Mutating a helical minibinder against an Aureispira lipocalin-like protein

A loop tyrosine, with a proline beside it, marks the binding site on the lipocalin-like domain-containing protein from Aureispira. Nearby strands supply isoleucines and methionines. The binder has 94 residues and meets this surface mainly through its third helix. All structures and outcomes here are model predictions, untested by experiment.

Target sequence: MRLFMLLAGVTLFLASCTTNYEVKDLYGQWEGKSMGFTFNEDSSCEIKINGEKYPGDTHWRAAMGNTLEFTANGKVIMSNVTVKSLKDDVLTIEMRPMLNPKDLTTVIHEMKRVE

Starting binder: NEMTKEEREAQRALERFMREFERYMRELIKIAKMIQKGKNKGAKKKLKKAKKKLKKLKKRVEKYADGNEDAQELLDAIFVLIFNVDLYLIAVKQ

Modelled complex:
């Protein structure tokens, strides 16, 4: 029991250090084939997926495990988003639909910073 | 004091829209299972149809959204569900 808890704690800590970027590196506009995101310093954002822009005031925050959480009207609208890499003005994210927690469907999407 | 005729009509309409939304949610869960089984071509067709149905429902609910909190909440839920459909559409193209 005691050793097991120590190993679990160490494992979780090491897993959270897999991607090397700073939150400020996300600021700006990103566009890919099927998605676009704008991350503003004031926590506001713009989200576009498959040509559909999420309406109204949306916000973002960086969370544990290199994940991103998106909200609108005080409600989480998207939270299964992980930054897989951020290098040389290329942002790669991994997303899972939120419809069914047992669903392992995964979308990996590469985006480039817009100049 | 008592609900107006207009308020009663809006309540009945929103109840119908909610049942329709729930039906589309169940349909999308079935489509997600098709994707899990590798039936991507069939799932893609059903996803496109589901997106069209959700967009039509959205337009009908929008007519009630001004000043109606329940209608606005349903609109928000519809947008989230459309996001999920779009994620599945991207997934079946990968």
């Amino acid at each position: 029991m005691r050793l097991f808890m120590l190993l679990a704690g160490v494992t979780l800590f090491l897993a959270s250090c897999t991607t090397n970027y700073e939150v400020k590196d996300l600021y700006g506009q990103w566009e890919g084939k099927s998605m676009g995101f704008t991350f503003n310093e004031d926590s506001s954002c713009e989200i576009k997926i498959n040509g559909e822009k999420y309406p109204g005031d949306t916000h973002w925050r960086a969370a544990m495990g290199n994940t991103l959480e998106f909200t609108a009207n005080g409600k989480v609208i998207m939270s299964n988003v992980t930054v897989k890499s951020l290098k040389d003005d290329v942002l790669t994210i991994e997303m899972r639909p939120m419809l069914n927690p047992k669903d392992l469907t995964t979308v990996i999407h590469e985006m480039k910073r817009v100049e | 004091n008592e609900m107006t005729k207009e308020e009663r009509e809006a309540q009945r309409a929103l109840e119908r829209f909610m049942r329709e939304f729930e039906r589309y949610m169940r349909e999308l869960i079935k489509i997600a299972k098709m994707i899990q089984k590798g039936k991507n071509k069939g799932a893609k067709k059903k996803l496109k149809k589901a997106k069209k149905k959700l967009k039509k429902l959205k337009k009908r609910v929008e007519k009630y959204a001004d000043g109606n909190e329940d209608a606005q909440e349903l609109l928000d839920a519809i947008f989230v569900l459309i996001f999920n459909v779009d994620l599945y559409l991207i997934a079946v193209k990968q």

Each mutant is compared with the reference, the best design so far, which changes only when a mutant outranks it.

The Y88Q mutant is predicted to lose affinity. Binder Tyr88, on helix 3, lies against target Pro97, Asp103 and Thr105 and hydrogen-bonds to Asp103. Glutamine reaches target Leu104 and bonds to the Thr105 backbone, but gives up Pro97 and Asp103. A flexible amide seems a poor substitute for the ring.

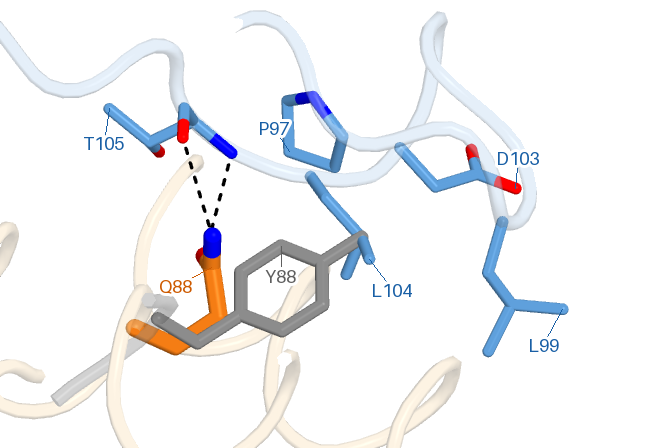
Y88Q near target Pro97, Asp103 and Thr105, with the old side chain gray, the new one orange and target residues blue. Throughout, dashed lines are the polar contacts of just the one model drawn; the text goes by what most predictions agree on, which may be fewer bonds.

With I90V, the binder likely ranks far below the reference. Its Ile90, on helix 3, touches target Ser34, Met35 and Val107. Valine, one carbon shorter, no longer reaches Met35, which suggests that this patch needs the longer side chain.

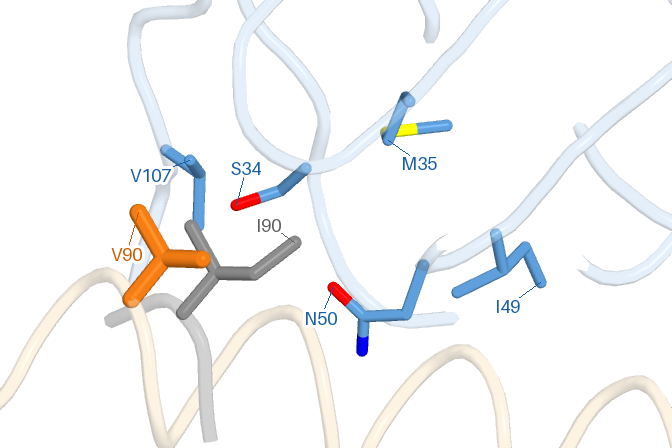
I90V with target Ser34, Met35 and Val107.

The L87M mutation makes the predicted hold on the target much looser. Binder Leu87 sits on helix 3 against target Ile49, Met95 and Pro97. The mutant cannot be placed confidently, so its contacts are unknown; leucine's branched shape may matter as well as its hydrophobicity.

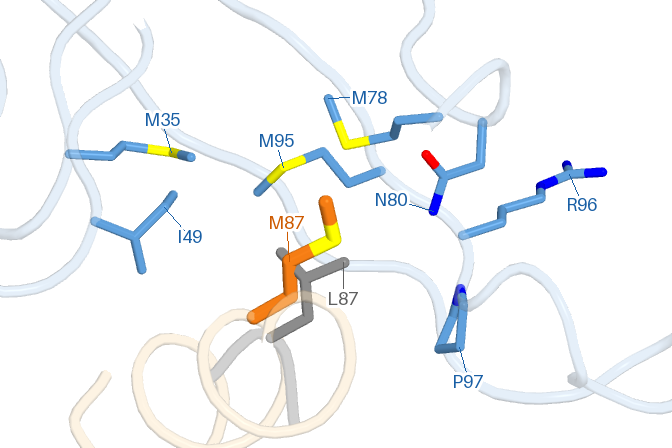
L87M among target Ile49, Met95 and Pro97.

In the model, D76Q probably lowers affinity. Binder Asp76, earlier on helix 3, hydrogen-bonds to target Asn73. Glutamine exchanges that bond for contact with target Tyr54, and binder Gln94 loses its bonds to the target backbone. A short carboxylate may suit this spot better.

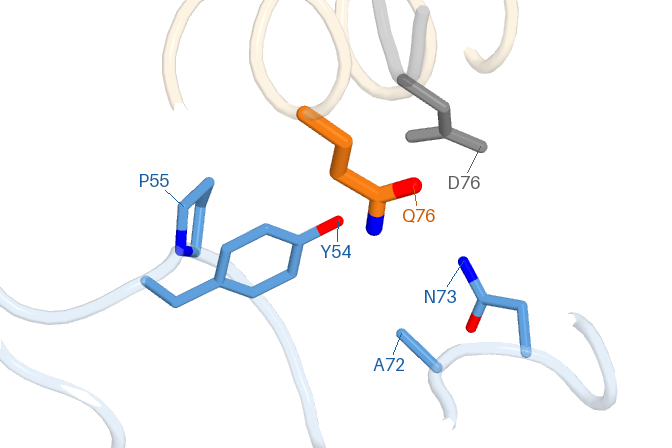
D76Q beside target Tyr54 and Asn73.

Next to the reference, F83S is expected to bind far worse. Binder Phe83, in the middle of helix 3, rests on target Ile47, Ile49 and Tyr54. No reliable binding arrangement emerges with serine, which is presumably too small and polar to cover these residues.

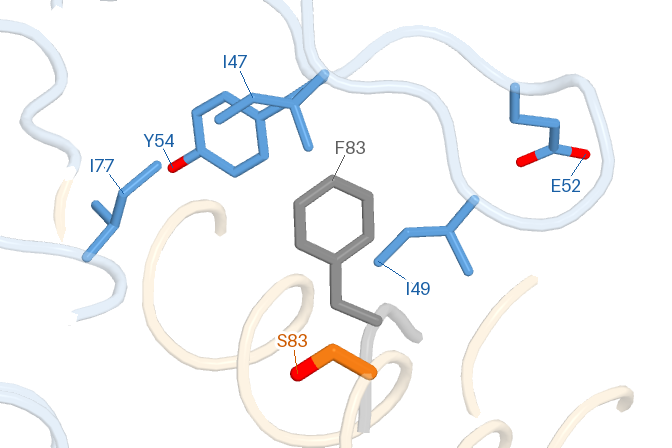
F83S with target Ile47, Ile49 and Tyr54.

The A91L mutant loses a great deal of predicted affinity. Binder Ala91, near the end of helix 3, only grazes target Thr105 and Val107. Leucine packs against both, but binder Phe83 leaves target Tyr54 and binder Tyr88 loses its packing on target Asp103. The added bulk may push the helix out of position.

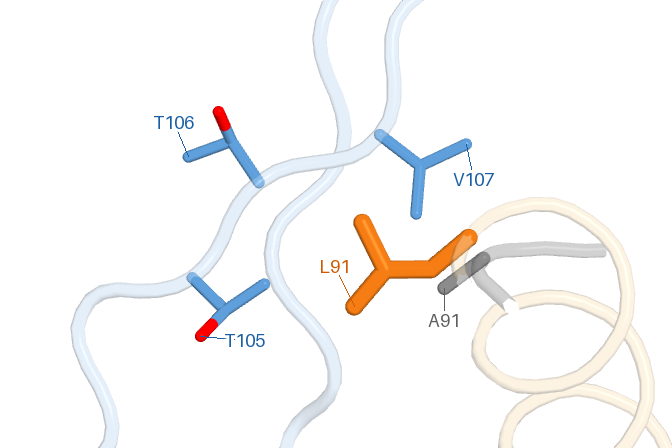
A91L facing target Thr105 and Val107.

With Y88D, the binder likely falls far below the reference, and the model finds no dependable placement for it. Aspartate removes the ring that covers target Pro97 and could put a negative charge near target Asp103. Loss of packing and repulsion may both contribute.

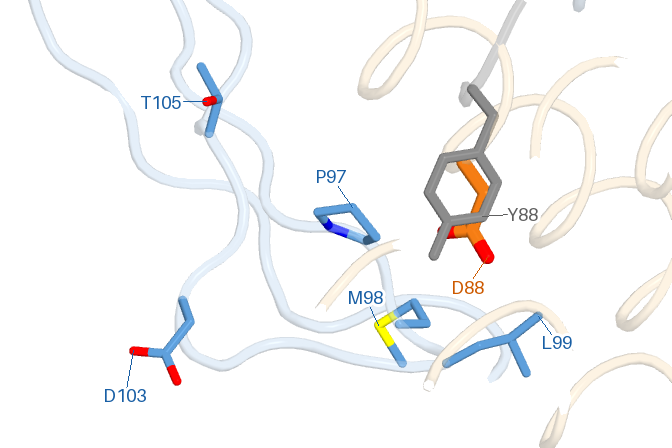
Y88D near target Pro97, Asp103 and Thr105.

L81W loosens the modelled hold on the target. Binder Leu81, on helix 3, brushes target Leu99. Tryptophan contacts it fully, but Leu28 and Ile29 on the binder's first helix lose it, and binder Asn84 loses its bond to the Leu99 backbone. The large ring appears to displace existing interactions.

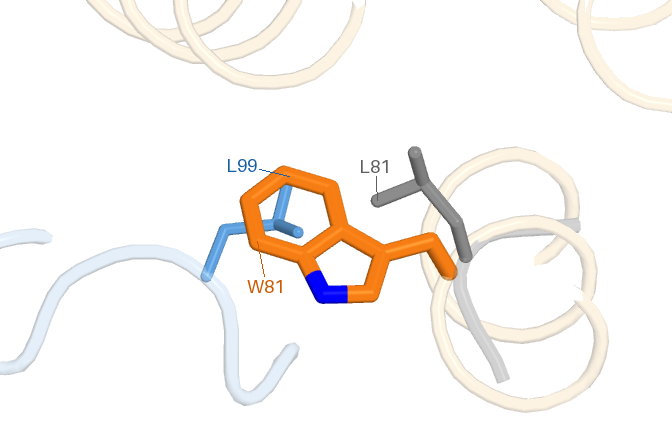
L81W beside target Leu99.

According to the model, I29L probably leaves affinity about the same. Binder Ile29 touches target Leu99, and leucine keeps that contact while adding target Asn100. Either isomer seems adequate against this loop.

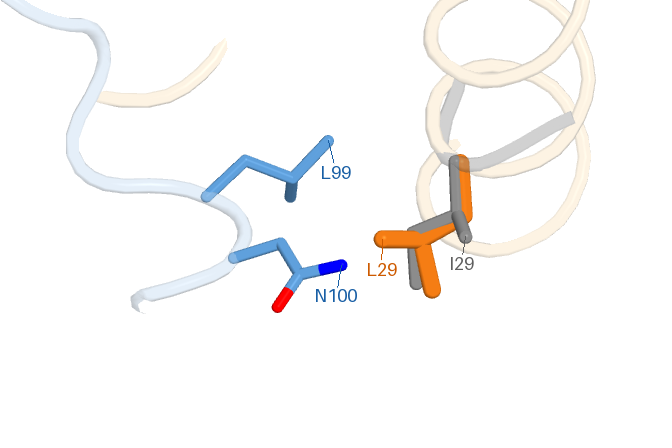
I29L with target Leu99 and Asn100.

Compared with the reference, D76Y is predicted to bind worse. Tyrosine lies against target Ala72 and Asn73 but lacks the hydrogen bond that binder Asp76 makes to Asn73. As with glutamine, packing apparently fails to replace the carboxylate's interaction.

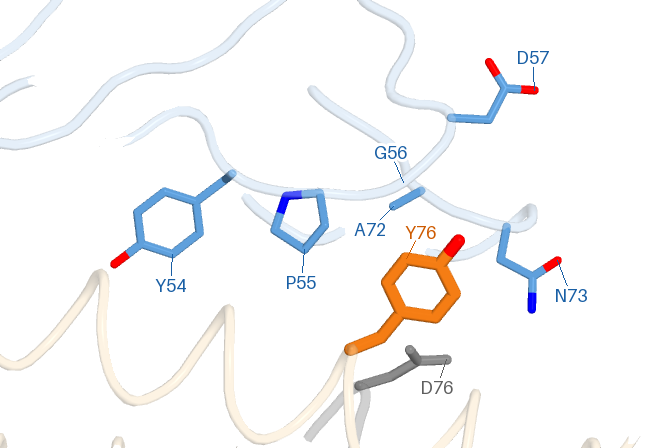
D76Y near target Ala72 and Asn73.

The L28A mutant roughly keeps its predicted affinity. Shortening binder Leu28 all but removes its contact with target Leu99, while binder Leu81 and Tyr88 now touch that residue. These neighbors may compensate. The reference is still the starting design.

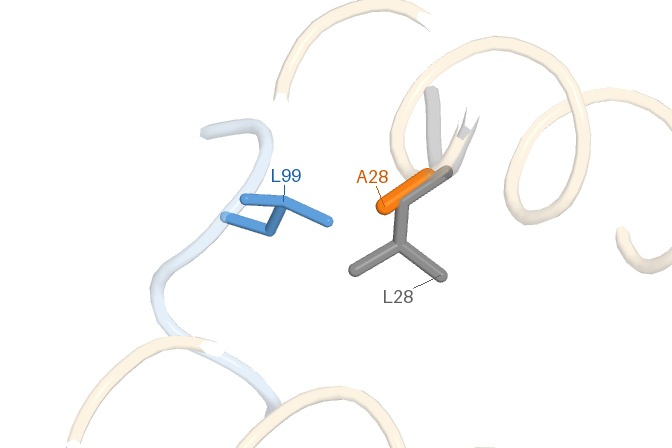
L28A opposite target Leu99.

With D86N, the binder likely ranks above the reference. Binder Asp86, on helix 3, touches and hydrogen-bonds to target Asn50. Asparagine does the same and also packs against target Ile49. A neutral amide of the same length plausibly sits more easily beside that hydrophobic residue, and dropping the charge may ease repulsion from target Glu52. This mutant becomes the reference.

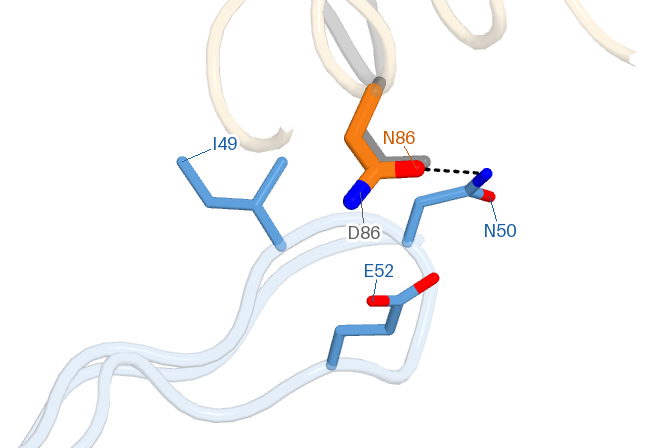
D86N with target Ile49, Asn50 and Glu52.

N86Q makes the computed hold much looser. The longer amide touches target Met35 and Ile49 but loses Asn50 altogether, and the salt bridge from binder Lys51 to target Glu52 disappears. Neutrality alone seems insufficient: aspartate and asparagine share a length that suits Asn50.

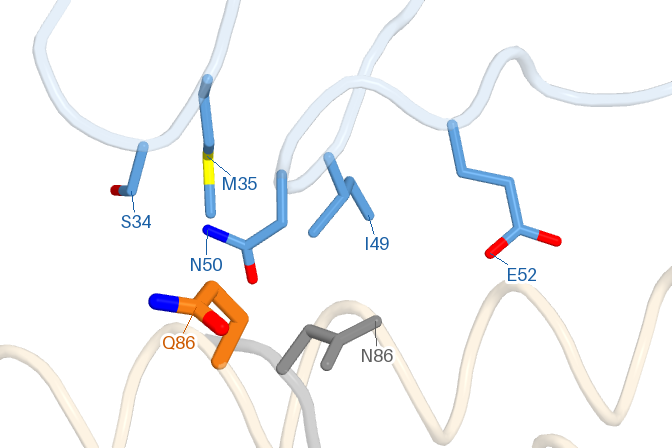
N86Q among target Met35, Ile49 and Asn50.

Made on the Asn86 background, Y88Q probably lowers affinity in the model. Binder Tyr88 here also covers target Leu99. Glutamine again settles on target Leu104 and Thr105, abandoning Pro97, Leu99 and Asp103. Agreement across backgrounds strengthens the case for the ring.

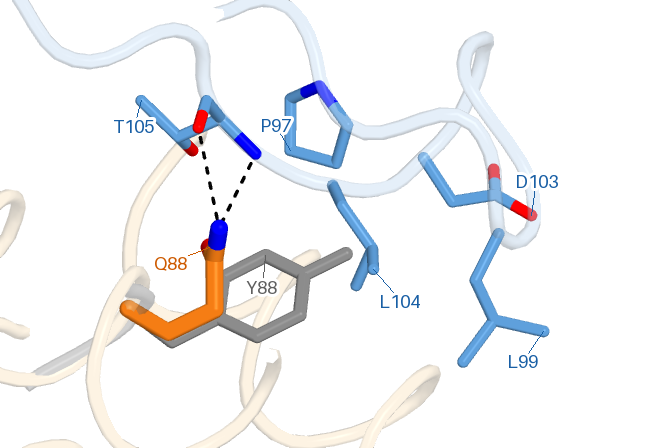
Y88Q with target Pro97, Leu99, Asp103, Leu104 and Thr105.

Relative to the reference, F79W is expected to bind about equally well. Binder Phe79, on helix 3, lies on target Tyr54 and Pro55, and so does tryptophan. Binder Asn86 gains a hydrogen bond to target Glu52, but neither this nor the larger ring brings an evident benefit.

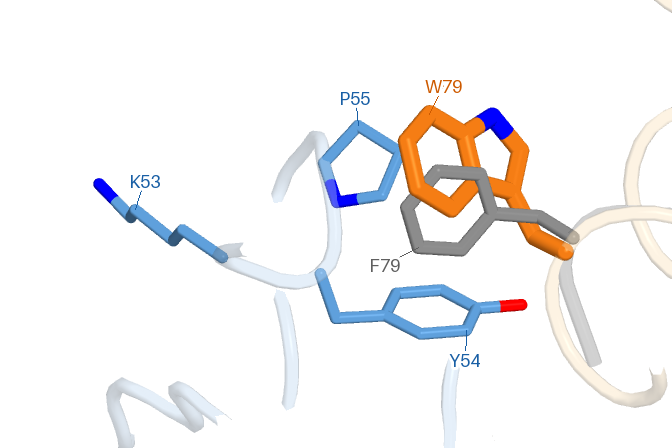
F79W against target Tyr54 and Pro55.

The L81M mutant has essentially unchanged predicted affinity. Methionine turns binder Leu81's glancing contact with target Leu99 into a full one, without the losses seen with tryptophan. A flexible chain seems to fit, although touching Leu99 more closely earns little.

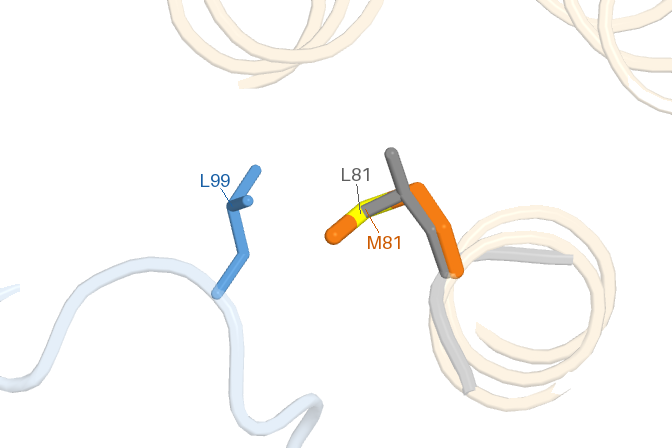
L81M beside target Leu99.

With F79D, the binder likely outranks the reference. Aspartate still touches target Tyr54 and Pro55, so an aromatic ring seems unnecessary here. It forms no new hydrogen bond or salt bridge, and binder Phe83 loses contact with target Lys53, leaving the gain unexplained by the contacts. F79D joins D86N in the reference.

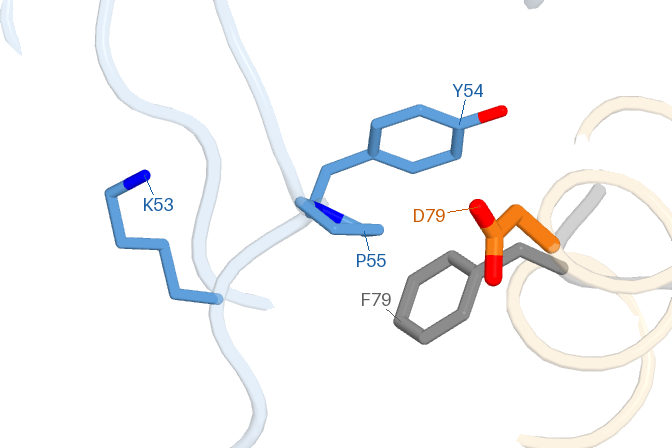
F79D near target Lys53, Tyr54 and Pro55.

L87T loosens the predicted hold. In this reference, binder Leu87 contacts target Met78, Met95 and Pro97. Threonine falls short of Met78 and brings a hydroxyl into nonpolar surroundings. Together with the methionine result, this suggests that leucine's size and shape both count.

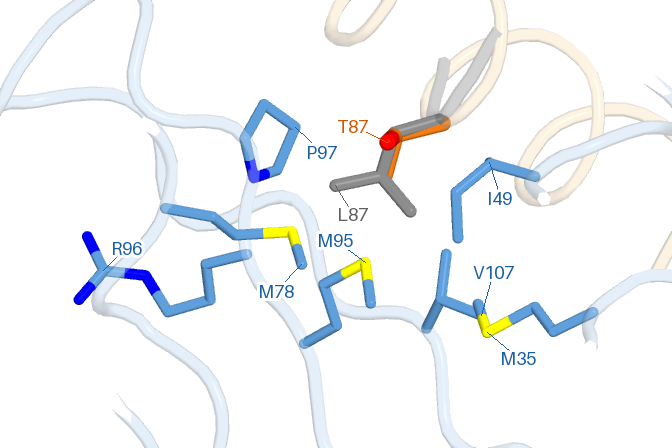
L87T among target Met78, Met95 and Pro97.

In the model, A77Y probably does not alter affinity. Neither alanine nor tyrosine at this position on the binder's third helix makes lasting contact with the target, which would account for the indifference. Ala77 is retained.

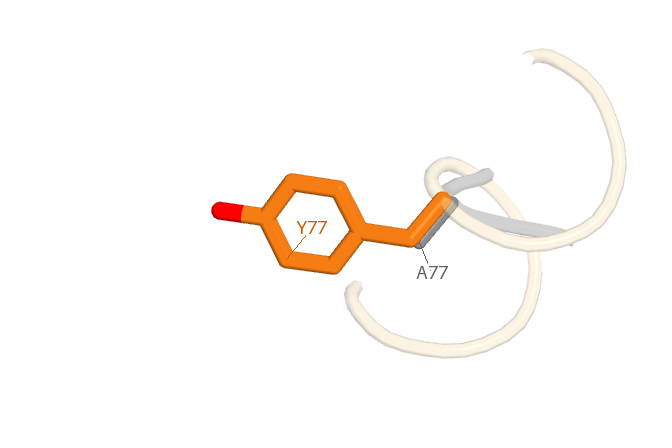
A77Y, with no target residue close enough to be drawn.

The best design overall carries D86N and F79D. It is predicted to bind far better than the starting design, and its interface is modelled with confidence.

Final binder: NEMTKEEREAQRALERFMREFERYMRELIKIAKMIQKGKNKGAKKKLKKAKKKLKKLKKRVEKYADGNEDAQELLDAIDVLIFNVNLYLIAVKQ

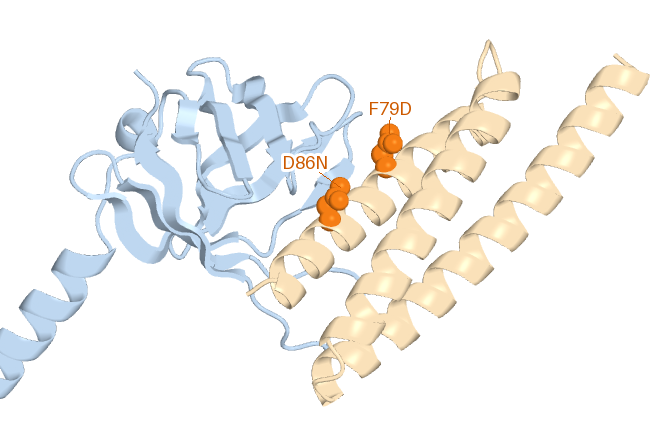
The final complex, with the target pale blue, the binder pale orange and the mutated side chains as orange spheres.

For this target, the predictions favor a helix with a closely fitted hydrophobic face. Binder Phe83 provides a ring against target Ile49, Tyr54, Met78 and Met95, Leu87 a branched chain against Met78, Met95 and Pro97, and Ile90 the reach to Met35. Binder Tyr88 combines packing on target Pro97 and Leu99 with a hydrogen bond to Asp103.

Around that face, the model prefers short polar side chains on the binder: Asn86 for target Asn50, Asp76 for target Asn73 and Lys75, and Asp79 beside target Tyr54 and Pro55. Binder positions 28, 29 and 77 tolerate the mutations tried. The predictions argue against shrinking the side chains at binder positions 83, 87, 88 and 90, using methionine at 87, lengthening those at 76 and 86, or crowding the interface with leucine at 91 or tryptophan at 81.